The target is a DUF479 domain-containing protein from Leucothrix.

Target sequence: MNYLAHLYLSQDECLSKTGNIMADFLKHVNLAEQPQGILDGIKNHQATDKFTDNHPLILGLKREFDPSYRRFVPIIIDVAYDHMLAKSWDRYHDEDLRVFTALSYTQLAAAERYMPTTMSHRLREISKHDWLASYVGVEAVEKTLIAISNRMRFDNHLDQSYGEVLQLYHLIEETFHDFFPELCAHIRAQNIESRAKVLCEVF

Starting nanobody, numbered sequentially along the chain: EVQLVESGGGLVQPGGSLRLSCVGSGRTDSIVLYGWYRQAPGQEPEFLARITRSGRIKYADSVKGRFTISRDLAKSTVYLQMDYLKPEDTAVYYCNAIFLEGAGQAWGQGTQVTVSS

All structures and outcomes here come from a structural model, so they are plausible predictions that no measurement has checked.

## Variant 1

Mutating the binder's valine 32 to leucine (CDR1) and isoleucine 98 to tyrosine (CDR3) is strongly disfavored by the calculation. The original residues rest against a target helix, Val32 on Val99 and Ile98 on Ala102 and Thr106. The variant finds no reliable pose, perhaps because the larger side chains crowd that helix.

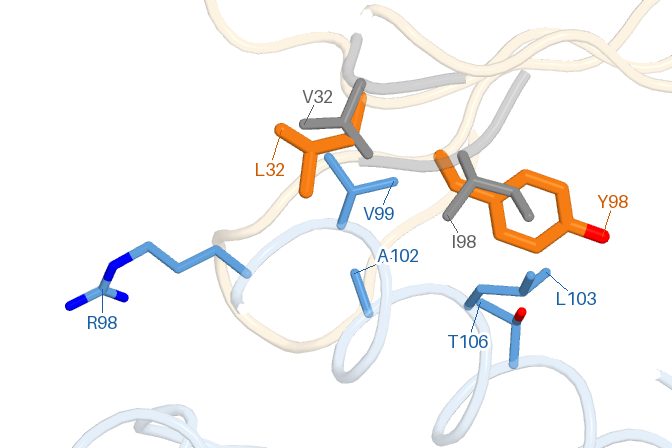
Valine 32 to leucine and isoleucine 98 to tyrosine near target Val99, Ala102 and Thr106, with old side chains gray, new ones orange and target residues blue. Only one of the repeated predictions is pictured each time, with dashes for its possible hydrogen bonds; the text follows the consensus of the predictions, so the two can differ.

## Variant 2

With arginine 50 to lysine and arginine 56 to tryptophan, both in CDR2, the modelled interface deteriorates sharply. The arginines form salt bridges to target Asp12 and Asp94, respectively, and the replacements leave the pose uncertain. Lysine keeps the charge, but is shorter and offers fewer hydrogen bonds.

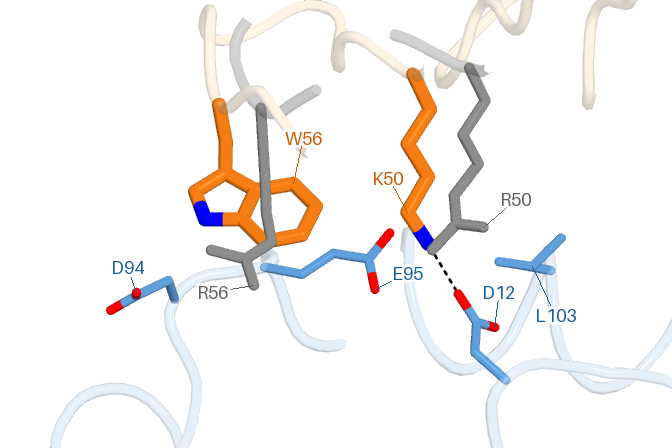
Arginine 50 to lysine and arginine 56 to tryptophan near target Asp12 and Asp94.

## Variant 3

Changing lysine 58 to tyrosine (CDR2) and glutamine 105 to valine (CDR3) leaves predicted binding about level, and the starting design remains the current lead. Tyr58 gives up the salt bridge to target Asp12 and only grazes Asp94 and Glu95, while Val105 loses an already faint contact. That bridge appears dispensable here.

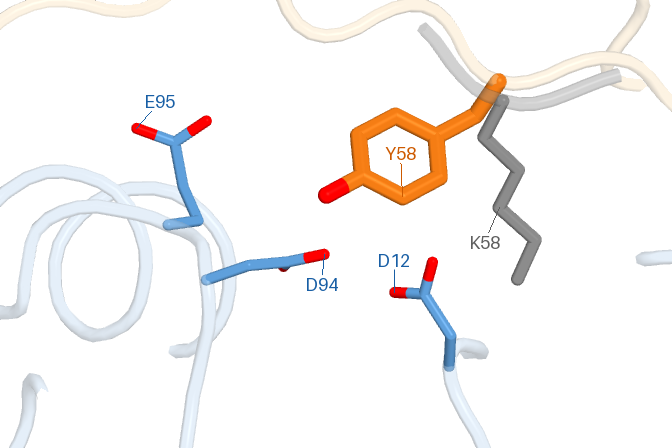
Lysine 58 to tyrosine near target Asp12, Asp94 and Glu95.

## Variant 4

Arginine 50 to alanine with glycine 102 to serine (CDR3) is predicted to weaken binding greatly. Alanine cannot replace the salt bridge to target Asp12, and serine restricts a flexible backbone that brushes target Ser127. No dependable pose emerges.

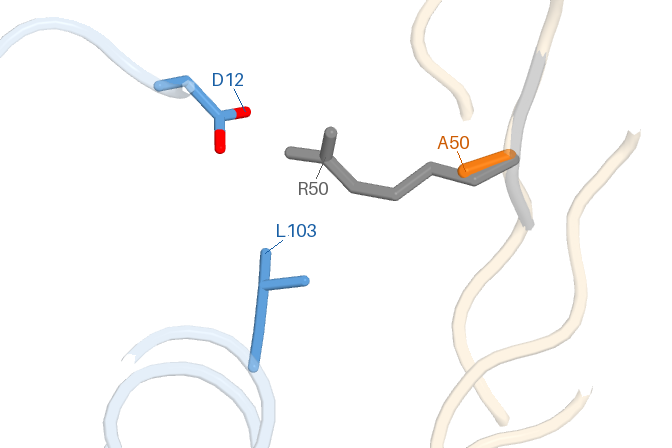
Arginine 50 to alanine, laid onto the earlier pose, near target Asp12 and Leu103.

## Variant 5

A binder carrying arginine 50 to glutamine and arginine 56 to glutamate is far less likely to bind, by the model. Neither can form the original salt bridges, and the model cannot place the binder with confidence. Glu56 may also be repelled by target Asp94 and Glu95.

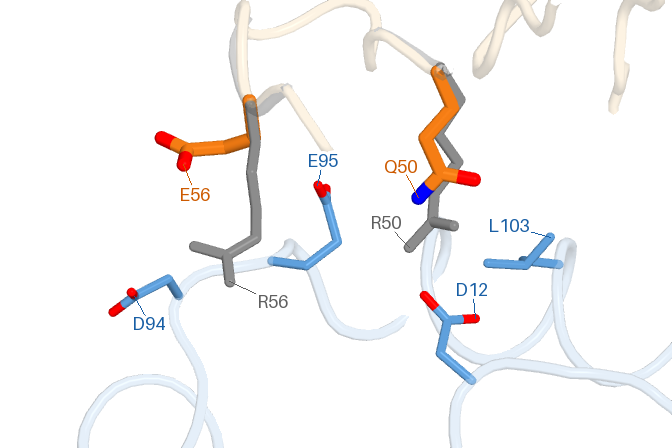
Arginine 50 to glutamine and arginine 56 to glutamate, laid onto the earlier pose, near target Asp12, Asp94 and Glu95.

## Variant 6

Lysine 58 to tyrosine, now with isoleucine 98 to leucine, is expected to hurt. Tyr58 only skims target Asp12, Leu98 trades target Thr106 for Leu103, and binder Thr52 loses target Val99. Since Tyr58 is tolerated in variant 3, leucine's different branching is the likelier cause.

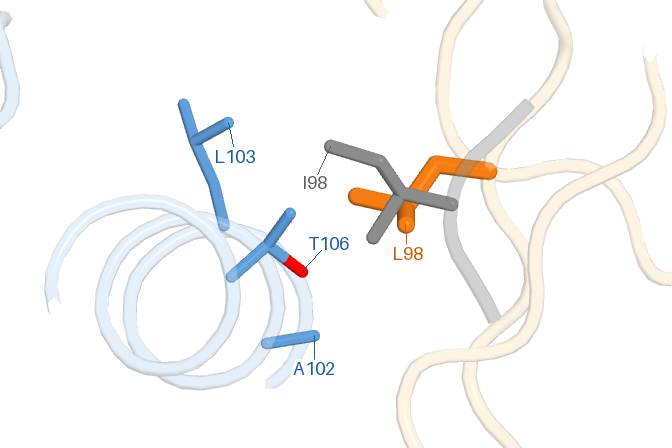
Isoleucine 98 to leucine near target Ala102, Leu103 and Thr106.

## Variant 7

The calculation heavily disfavors arginine 50 to phenylalanine with leucine 100 to arginine (CDR3), and gives no trustworthy pose. Phenylalanine cannot pair with the charge on target Asp12. Leu100 lies against target Arg98, so an arginine there may add repulsion.

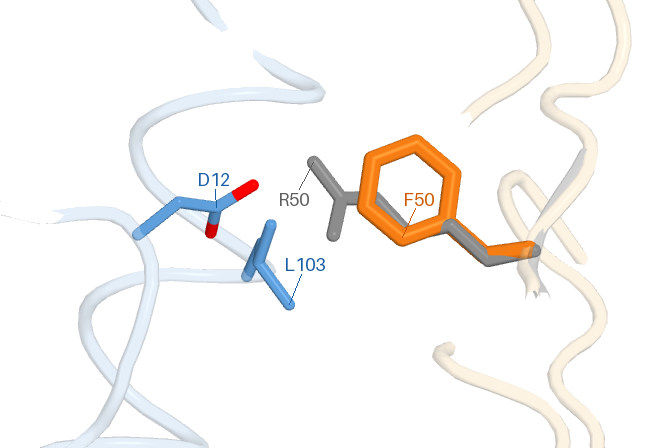
Arginine 50 to phenylalanine, laid onto the earlier pose, near target Asp12 and Leu103.

## Variant 8

The modelled interface improves with isoleucine 98 to valine and leucine 100 to glutamine, making this the current lead. The smaller Val98 keeps isoleucine's beta branch and its packing on target Ala102 and Thr106. Gln100 still lies against target Arg98 and adds a hydrogen bond to its backbone, which leucine's side chain cannot make. Binder Glu101 gains target His129, although binder Val32 loses Val99.

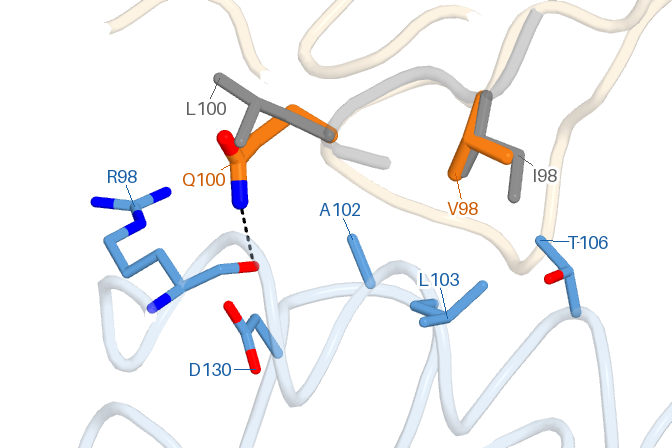
Isoleucine 98 to valine and leucine 100 to glutamine near target Arg98, Ala102 and Thr106.

## Variant 9

Glutamate 101 to tyrosine and glycine 104 to arginine, both in CDR3, are together predicted to strengthen binding, and both join the current lead. Where Glu101 meets only target His129, the tyrosine spreads across Lys128, His129 and Asp130. Arg104, like the glycine, hardly reaches target Thr106. The broad ring and the removal of a negative charge near Asp130 plausibly explain the gain, though neither mutation is tested alone.

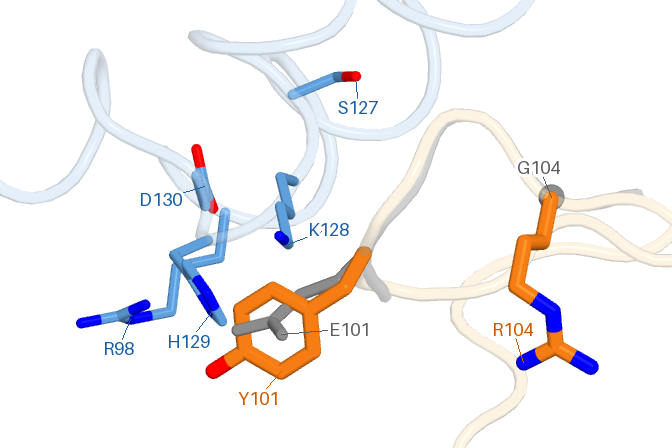
Glutamate 101 to tyrosine and glycine 104 to arginine near target Lys128, His129 and Asp130.

## Variant 10

Combining leucine 33 to valine (CDR1) with glycine 102 to aspartate makes the binder less likely to bind, by the model. Val33 loses leucine's packing on target Leu103 and only brushes Val99. Asp102 keeps the backbone hydrogen bond to target Ser127 and adds contact with Lys128. The contacts do not settle which mutation is responsible.

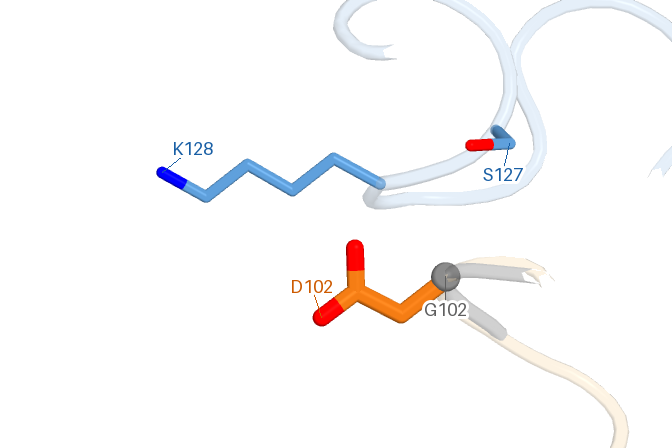
Glycine 102 to aspartate near target Ser127 and Lys128.

## Variant 11

Leucine 33 to glycine with arginine 56 to isoleucine is favored by the calculation and becomes the current lead. Ile56 gives up the salt bridge to target Asp94 but still packs on Asp94 and Glu95. Gly33 has no lasting target contact, yet binder Val32 regains Val99, Val98 reaches Leu103, and Ala103 meets Thr106. Removing the leucine may let these residues settle against the target helix.

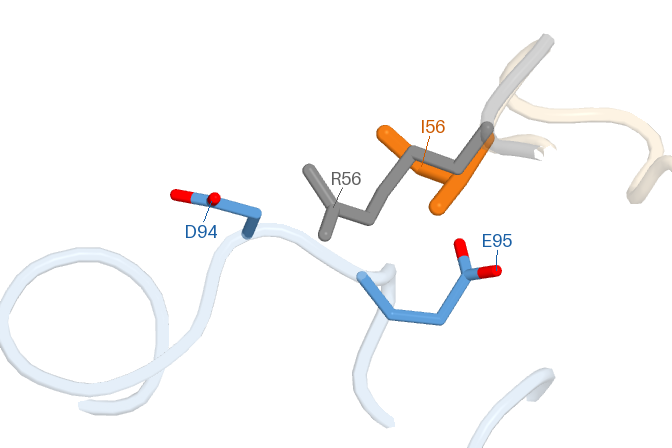
Arginine 56 to isoleucine near target Asp94 and Glu95.

## Variant 12

Arginine 50 to isoleucine with threonine 52 to isoleucine (CDR2) is expected to hurt badly. In the current lead, Arg50 pairs with target Asp12 and leans on Leu103, while Thr52 hydrogen-bonds to Glu95 and touches Val99. Isoleucine can supply neither polar interaction, and the pose becomes unreliable.

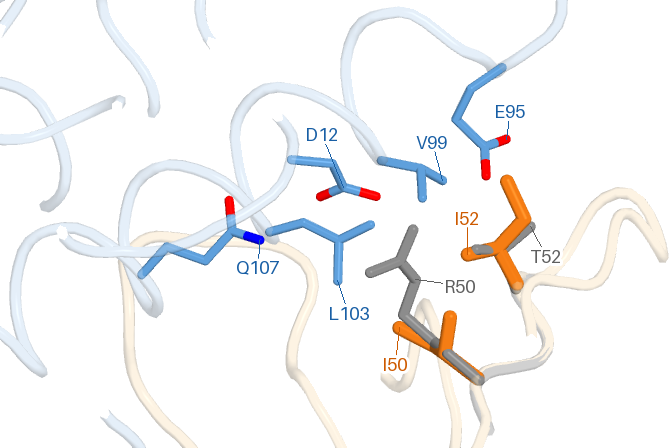
Arginine 50 and threonine 52 to isoleucine, laid onto the earlier pose, near target Asp12, Glu95 and Val99.

## Variant 13

The modelled interface deteriorates markedly under serine 54 to glycine (CDR2) and lysine 58 to alanine. Ser54's hydrogen bond to target Glu95 disappears, as do Lys58's salt bridge and hydrogen bond to Asp12. The binder shifts, bringing Ala58 against target His170 and taking Tyr101 off Lys128. Since tyrosine is tolerated at 58, lost bulk there or the missing serine hydroxyl may matter more than charge.

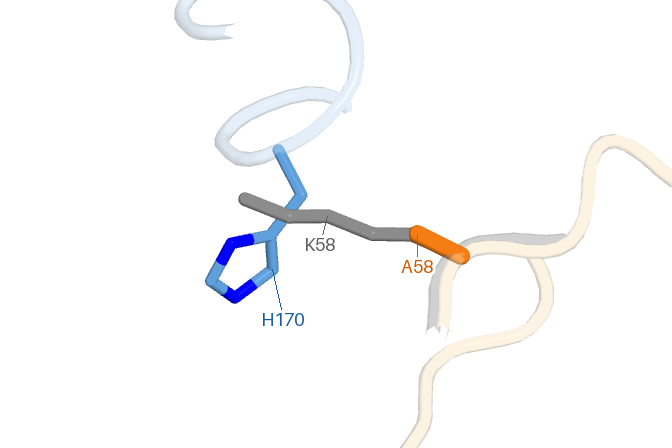
Lysine 58 to alanine, with the old binder laid onto the new pose, near target His170.

## Variant 14

Alanine 103 to glutamine and glutamine 105 to tyrosine, both in CDR3, make little predicted difference and are not kept. Gln103 leaves target Tyr105 and Thr106 to hydrogen-bond with Ser127, while binder Tyr105 keeps Thr106 and hydrogen-bonds to Glu201. The framework gains packing on target Leu199 and Phe203. However, binder Val98 loses Thr106 and Tyr101 loses Lys128 and His129, so gains and losses seem to cancel.

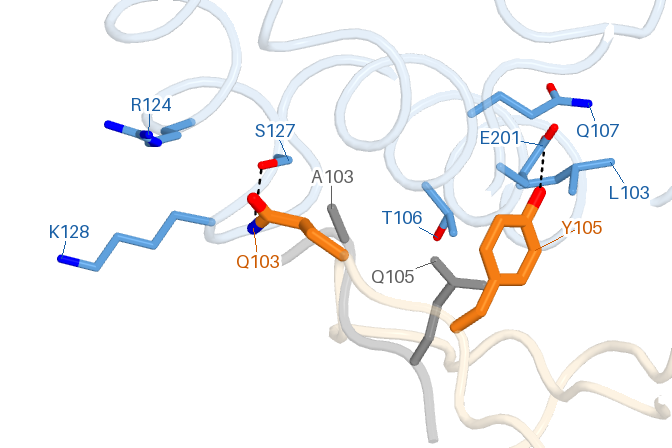
Alanine 103 to glutamine and glutamine 105 to tyrosine near target Thr106, Ser127 and Glu201.

## Variant 15

Glutamine 100 to methionine with glycine 102 to phenylalanine is predicted to weaken binding. Met100 grazes target Arg98 and Ala102, much as Gln100 does in the current lead. Phe102 packs on target Lys128 but loses the backbone hydrogen bond to Ser127, and binder Tyr101 comes off Lys128, His129 and Asp130. The new ring probably displaces its neighbor.

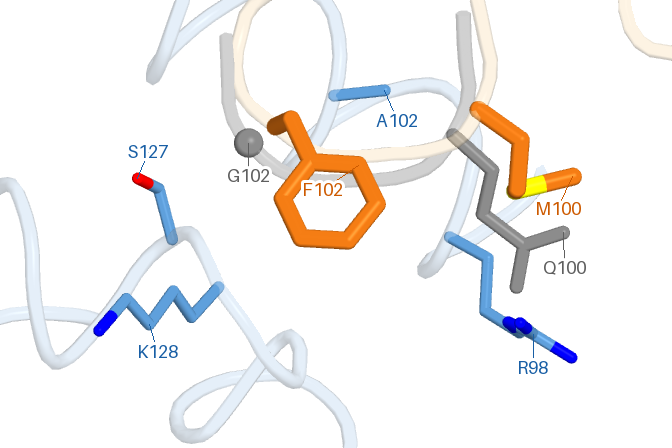
Glutamine 100 to methionine and glycine 102 to phenylalanine near target Arg98, Ser127 and Lys128.

## What the predictions favor

The best design is variant 11, which has a confidently modelled interface and is far more likely to bind than the start, by the model. It carries Gly33, Ile56, Val98, Gln100, Tyr101 and Arg104.

Final sequence: EVQLVESGGGLVQPGGSLRLSCVGSGRTDSIVGYGWYRQAPGQEPEFLARITRSGIIKYADSVKGRFTISRDLAKSTVYLQMDYLKPEDTAVYYCNAVFQYGARQAWGQGTQVTVSS

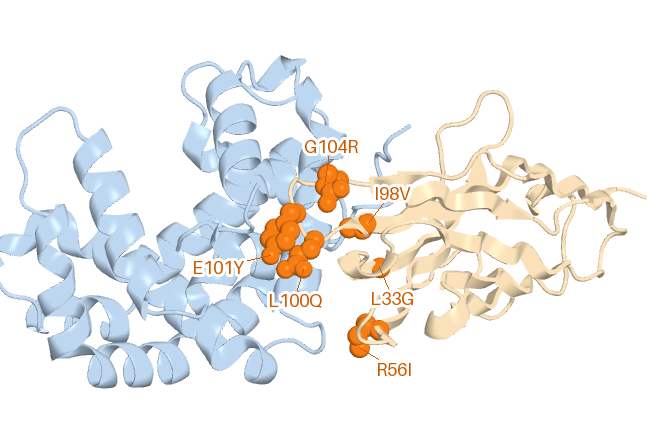
The final complex, with the target pale blue, the binder pale orange and side chains that differ from the start as orange spheres.

Against the target's acidic loops, the predictions favor a basic and polar CDR2: Arg50 and Lys58 at Asp12, Arg53 at Asp96, and the hydroxyls of Thr52 and Ser54 at Glu95. Every variant replacing Arg50 loses a reliable pose, although each carries a second mutation. Position 56 accepts a hydrophobic side chain.

The target helix from Val99 to Thr106 appears to prefer compact binder residues: Val32, Gly33, Val98 and Ala103. Target Lys128 to Asp130 suits a tyrosine at binder position 101, with Gly102 bonding to the backbone of Ser127. Framework Pro45, Tyr94 and Trp107 supply hydrophobic cover for the target's terminal Val202 and Phe203.

The predictions argue against replacing Arg50, stripping polar groups from positions 52 and 54, putting leucine or tyrosine at 98, or adding a side chain at 102.